Interviewer: The target is the probable endoribonuclease MazF from Mycolicibacterium smegmatis: MRRGDIYTAAARGAYTGKPRPVLIIQDDRFDATASVTVVPFTTSDTDAPLLRIRIEPTPATGLSTVSSLMIDKVTTVPRSSLTHRVGRLAETDMVRTDRALLVFLGIAG

The starting minibinder is: GKRERWRRRLLANYRLYRAMAAAAGATDEELEALADAFRRILRRGKEEGVEDYDDAQIEGVANFAAGKYLREMERARREAARRQ

Backbone model:
Amino acid sequence: MRRGDIYTAAARGAYTGKPRPVLIIQDDRFDATASVTVVPFTTSDTDAPLLRIRIEPTPATGLSTVSSLMIDKVTTVPRSSLTHRVGRLAETDMVRTDRALLVFLGIAG
Amino acid sequence: GKRERWRRRLLANYRLYRAMAAAAGATDEELEALADAFRRILRRGKEEGVEDYDDAQIEGVANFAAGKYLREMERARREAARRQ
Repeated sequence: MRRGDIYTAAARGAYTGKPRPVLIIQDDRFDATASVTVVPFTTSDTDAPLLRIRIEPTPATGLSTVSSLMIDKVTTVPRSSLTHRVGRLAETDMVRTDRALLVFLGIAG
Repeated sequence: GKRERWRRRLLANYRLYRAMAAAAGATDEELEALADAFRRILRRGKEEGVEDYDDAQIEGVANFAAGKYLREMERARREAARRQ
């Protein structure tokens, strides 16, 4: 499990309502934490995220359809809730994701 | 209230990640840059949008900020070393 990996996160407790792909954004040096920092993907307008990054499906990502990273839904989940690695995000899209988070959080300026 | 919880939780996470950054070899200047990033995030919470975050989301915000600054500091050190 490394920063940039895409995992399936199980629906458990108060963390998520449904199983979905999540992007690992946690720095690899923070490997002793019980939880891991992620950004969830969505293919649905009903999730209503405030800020989205559109990601095209590729063999590398393991995504089967166009999906969006929900930047305003950044959160942590238990490491045990991450079930399967489905792929990895391209470095250019990791940069887009970082920038979007910096802007959203007000620390890009 | 919600704003006090946001502030209290974010500061607790900042202390943890500051300690991790120091253990990873961050200089005093680099630790001050991390502190500034967290101050900006605290200000953001006052402007709406994040003050309703739950504890898991607050931890994620803090982790992202700390990780970003550690990666930027490490990149800058490598570039400086290559120019020497």

Designer: All structures and changes in binding here are predictions, not measurements.

Interviewer: What does L31A+Y53L+N63Q do to the binder?

Designer: The modelled interface holds steady, so the starting design remains the incumbent. Leu53 loses tyrosine's hydrogen bond to the target's Asp72 backbone, while Gln63 still meets target Gln26, Phe30 and Thr37 but without asparagine's hydrogen bonds. Those bonds appear dispensable here. Binder position 31 makes no lasting contact either way.

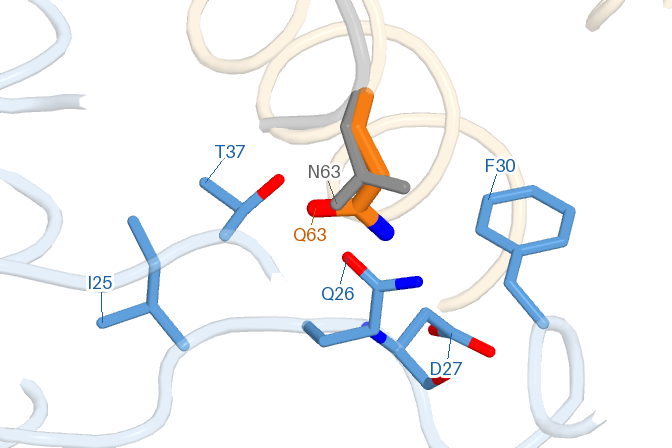
N63Q is shown with the old side chain gray, the new one orange, and target residues including Gln26, Phe30 and Thr37 blue. Dashes in these pictures mark polar contacts in a single prediction; only those that persist from model to model count as bonds in the text.

Interviewer: And V61I+G67S?

Designer: There is no real change, and neither mutation is kept. Ile61 rests against target Leu105 as valine does. Ser67 reaches target Phe30, while the binder's Asn63 loses touch with that ring and with target Gln26.

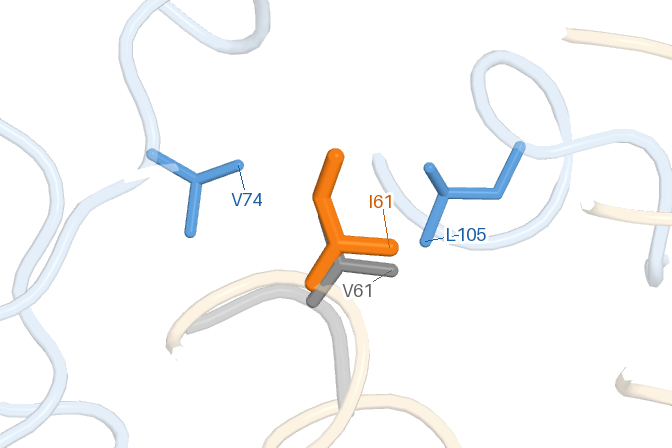
V61I appears beside target Val74 and Leu105.

Interviewer: How does Y17W+F64T+R71T fare?

Designer: The modelled interface deteriorates sharply, and the binder cannot be reliably placed. In the incumbent, Phe64 nestles among target Ile25, Asp98, Leu101, Leu102 and Leu105, a largely hydrophobic patch that small, polar threonine probably cannot fill. But Tyr17's contact with target Phe30 and Arg71's salt bridge to target Asp27 are also at stake.

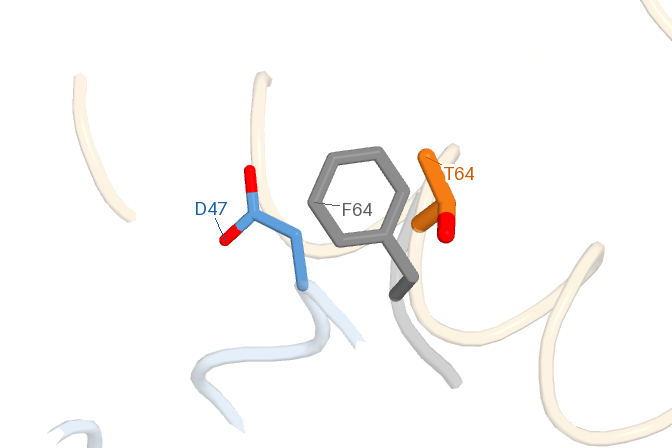
F64T is shown with target Asp47, the old binder overlaid on the new pose.

Interviewer: What about R44I+Q57T?

Designer: The predicted deterioration is large, with no trustworthy pose. The incumbent's Arg44 hydrogen-bonds to the target's Phe104 backbone and lies against its Leu105, while Gln57 meets target Thr75. Isoleucine's side chain cannot donate that bond and threonine has less reach than glutamine, so either could contribute.

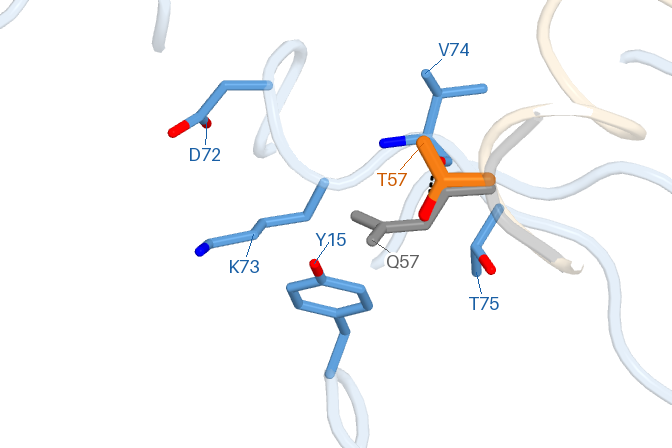
Target Asp72, Lys73, Val74 and Thr75 are drawn around Q57T.

Interviewer: And R40Y+R44F+Y53L?

Designer: The modelled interface deteriorates, and the pose is uncertain. The incumbent's two arginines bond to the target backbone at Gly109 and Phe104, a job aromatic rings may do poorly. Since Y53L is tolerated in an earlier variant, suspicion falls on the arginine replacements.

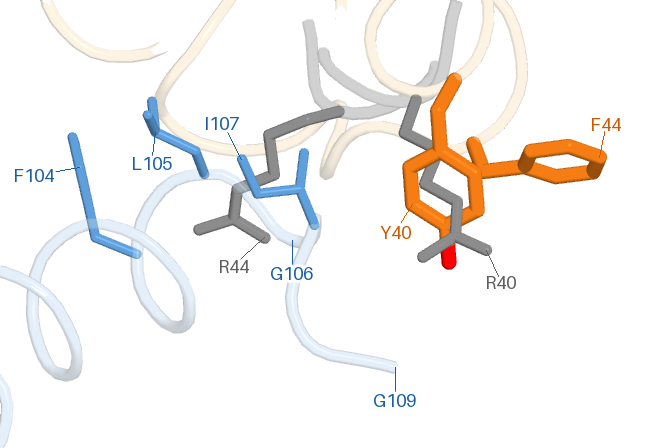
R40Y+R44F is shown with target Phe104 through Ile107, and Gly109.

Interviewer: What happens with R40Q+R44S?

Designer: Here too the modelled interface deteriorates. Gln40 loses the bond to target Gly109 and only grazes Ile107, while Ser44 bonds to the target backbone at Gly106 instead of Phe104. Polarity alone seems insufficient, and arginine's length or charge may matter.

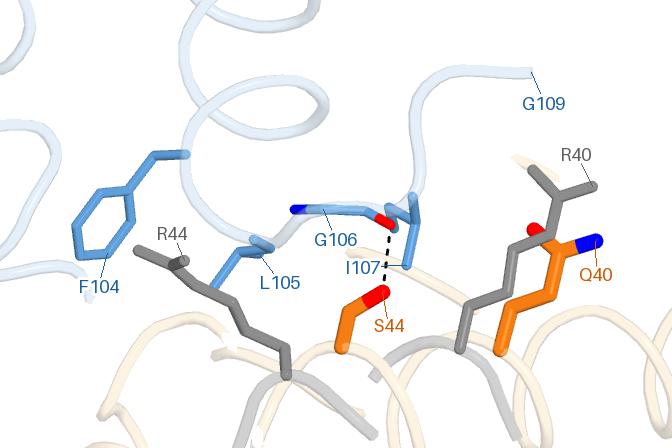
R40Q+R44S appears with target Phe104, Gly106, Ile107 and Gly109.

Interviewer: How about E48R+K68Y?

Designer: The modelled interface improves greatly, making this variant the incumbent. Arg48 bonds to the target's Val103 backbone, where glutamate has no stable contact. Tyr68 keeps lysine's contact with target Leu102 and adds Asp98. The binder's Arg44 also moves its bond to target Gly106. An extra donor for a backbone carbonyl and a broad ring against the target helix could both help, but their effects are not separated.

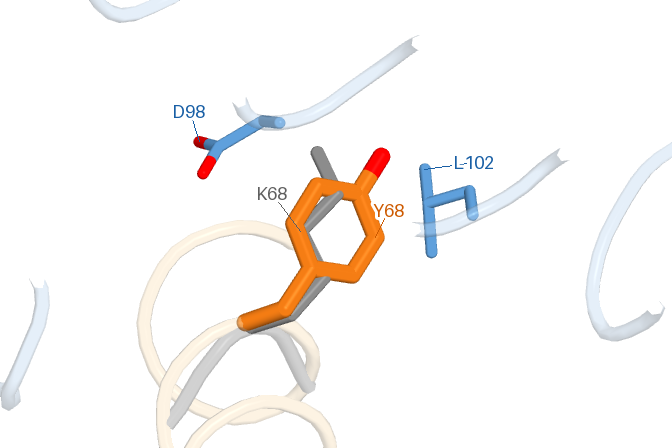
K68Y is shown beside target Asp98 and Leu102.

Interviewer: What comes of I41Y+A56S+F64Y?

Designer: The modelled interface deteriorates, so the incumbent stays. Tyr41 adds a hydrogen bond to the target's Leu105 backbone, and Ser56 retains the backbone bonds to target Thr76. Tyr64 bonds to target Asp98 but loses Leu102 and Leu105. The added bonds may not repay the disturbed hydrophobic packing.

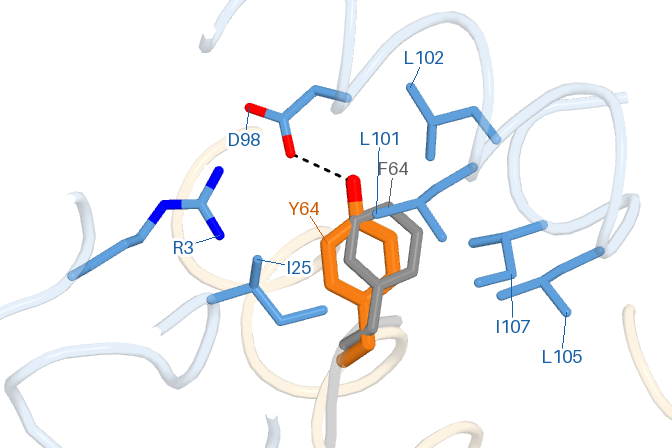
F64Y sits among target residues including Ile25, Asp98, Leu101, Leu102 and Leu105.

Interviewer: And E4R+Y17F?

Designer: Predicted binding is about the same, and the variant is set aside. Binder position 4 has no steady partner before or after. Phe17 meets target Phe30 as tyrosine does, suggesting the hydroxyl is unnecessary.

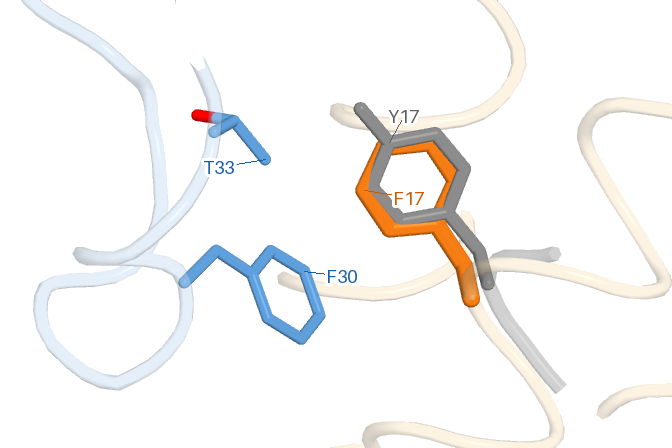
Y17F appears with target Phe30 and Thr33.

Interviewer: What does A37I+A66Y do?

Designer: It improves the modelled interface, and both mutations carry forward. Ile37 settles against target Ile107, which alanine hardly reaches, and Tyr66 offers target Phe30 a ring in place of a methyl group. Fuller hydrophobic contact at either site may explain the gain.

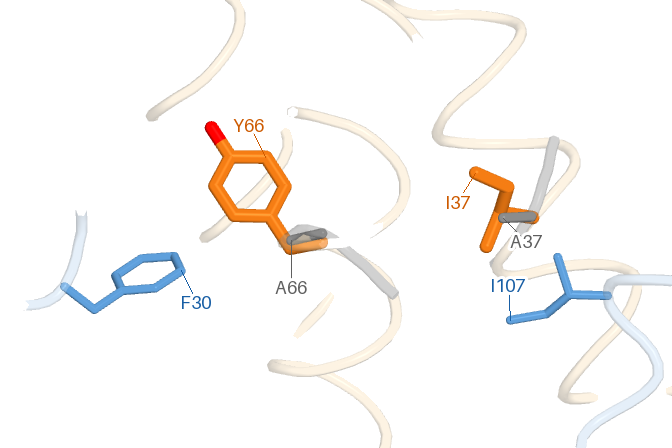
A37I+A66Y is shown with target Ile107 and Phe30.

Interviewer: And L16E+R48Q+V50L?

Designer: A slight improvement in the modelled interface makes this the incumbent. Arg48 by now lies against target Phe104, and Gln48 keeps that contact while bonding to its backbone. Leu50 extends valine's contact with target Phe104 to Leu105. Either could help, whereas binder position 16 has no consistent contact.

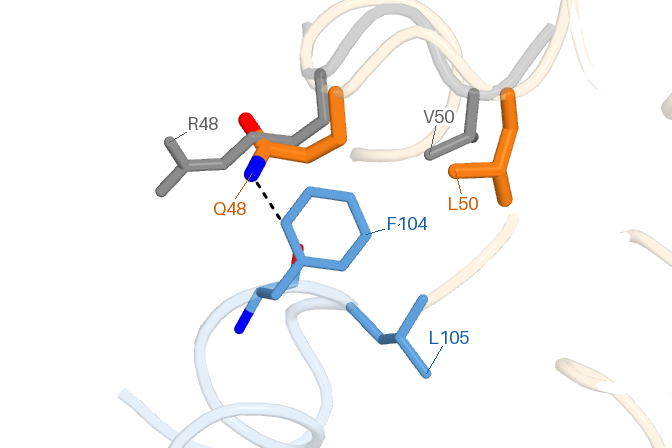
R48Q+V50L is drawn beside target Phe104 and Leu105.

Interviewer: How does G60L+Y68M turn out?

Designer: The modelled interface deteriorates severely, leaving no dependable pose. The incumbent's Gly60 just brushes target Thr37, Val74, Thr75 and Thr76, so leucine may have no room. Removing Tyr68's ring from target Leu102 and Ile107 could also hurt.

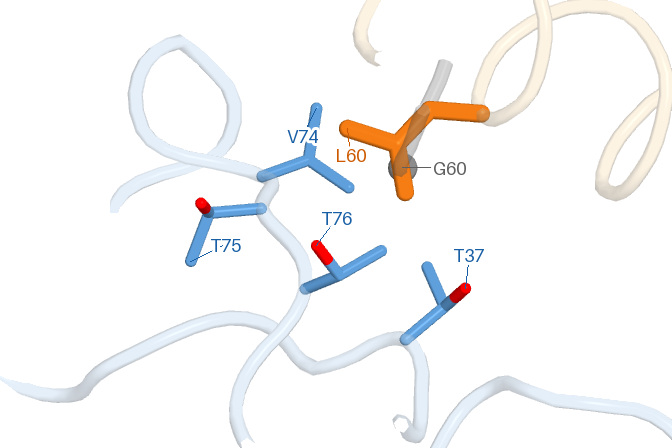
G60L is shown with target Thr37, Val74, Thr75 and Thr76.

Interviewer: What about A56N+G67S?

Designer: The modelled interface is essentially unchanged, so neither is adopted. Asn56 keeps the backbone bonds to target Thr76, adds a side-chain bond there and reaches target Arg12. Ser67 bonds to the target's Asp27 backbone, but the binder's Arg71 trades its salt bridge with that residue for one with target Asp98. Gains and losses may cancel.

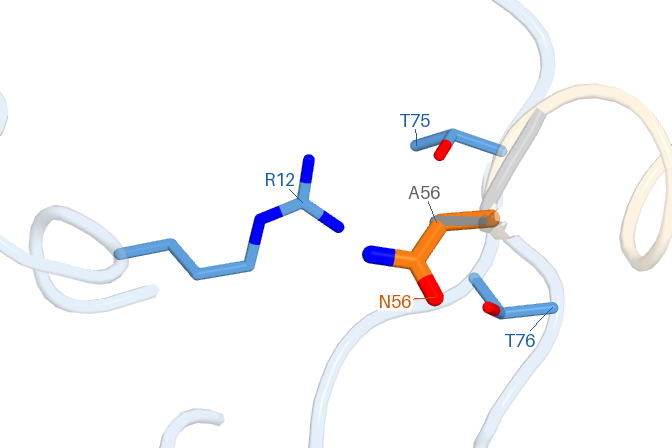
A56N appears beside target Arg12, Thr75 and Thr76.

Interviewer: And I41V+Y66I?

Designer: The prediction is about level, and the incumbent stands. Val41 still touches target Ile107, and Ile66 still meets target Phe30. In this combination, binder position 66 apparently need not be aromatic.

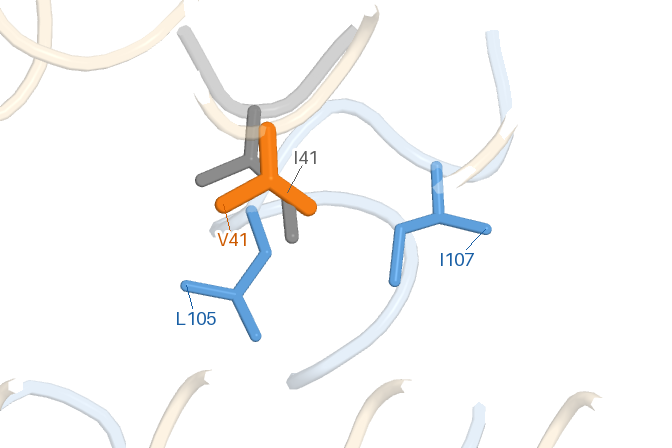
I41V is shown with target Leu105 and Ile107.

Interviewer: What follows from Q48H+A56G+G67S?

Designer: The modelled interface deteriorates. His48 gives up glutamine's hold on target Phe104. Gly56 preserves the bonds to target Thr76, though glycine may loosen the binder's helix. Ser67, bonded to the target's Asp27 backbone, is a less likely cause, since it also appears in neutral variants.

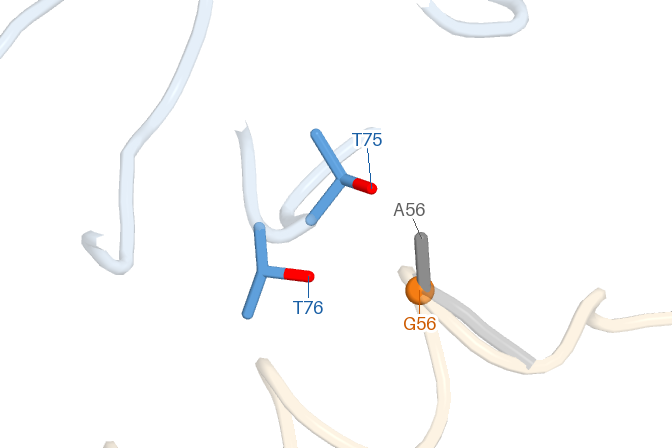
A56G is drawn with target Thr75 and Thr76.

Interviewer: How about I41F+V61K?

Designer: The modelled interface deteriorates markedly. Phe41 scarcely reaches isoleucine's partner, target Ile107, and the binder's Ile37 and Arg40 lose their packing there too. Lys61 bonds to the target's Asp72 backbone but replaces valine with a charged residue beside target Leu105. Bulk at the first site or charge at the second may be responsible.

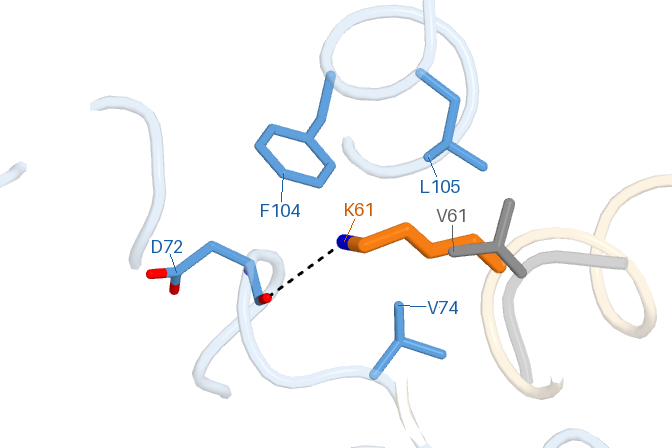
V61K is shown among target Asp72, Val74, Phe104 and Leu105.

Interviewer: And R40K+A56N?

Designer: The modelled interface stays much as it is, and the variant is not kept. Lys40 retains contact with target Ile107 without arginine's bond to its backbone, and Asn56 maintains the backbone bonds to target Thr76. A long, positive side chain may suffice at binder position 40.

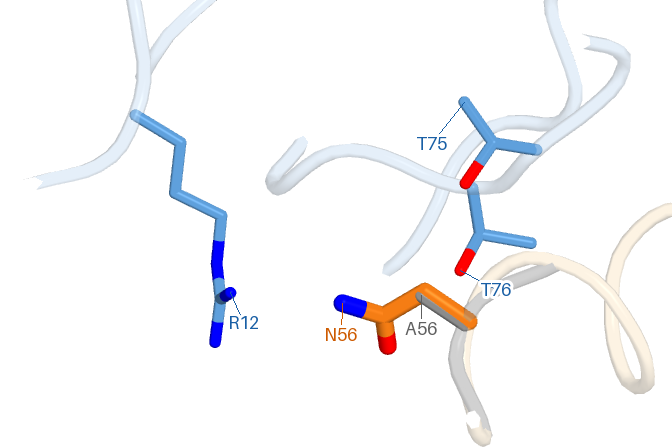
Target Arg12, Thr75 and Thr76 are drawn around A56N.

Interviewer: Which design comes out best overall?

Designer: The one carrying L16E+A37I+E48Q+V50L+A66Y+K68Y, whose confidently modelled interface improves greatly on the start: GKRERWRRRLLANYREYRAMAAAAGATDEELEALADIFRRILRRGKEQGLEDYDDAQIEGVANFAYGYYLREMERARREAARRQ

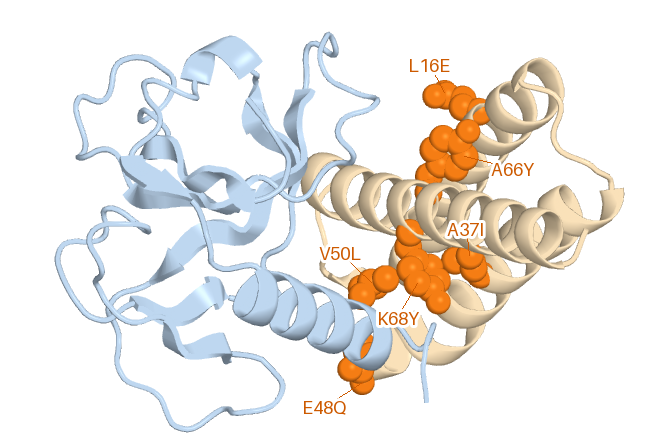
The whole complex shows the target in pale blue and the binder in pale orange, with side chains that differ from the start as orange spheres.

Interviewer: So what does this target want from a binder?

Designer: The predictions favor hydrophobic cover for the target's stretch from Leu101 to Ile107. The binder's Phe64 is central, with Tyr68 alongside and aliphatic side chains at 37, 41, 50 and 61. They also favor long hydrogen-bond donors near that stretch's backbone: arginine or lysine at binder position 40, arginine at 44, and glutamine or arginine at 48.

Elsewhere, binder residues 17, 66 and 70 give target Phe30 nonpolar partners. The binder's Ala56 bonds through its backbone to target Thr76, its Asn63 bonds to target Thr37, and its Arg71 and Glu74 form salt bridges with target Asp27 and Arg29.

The predictions disfavor binders that replace Phe64 or Arg44, or that put an aromatic ring at 41, glycine at 56, bulk at 60 or charge at 61. Each of those mutations comes with others, so the individual warnings remain inferences. Extra hydrogen bonds do not reliably improve the modelled interface, especially when hydrophobic contact is lost along the way.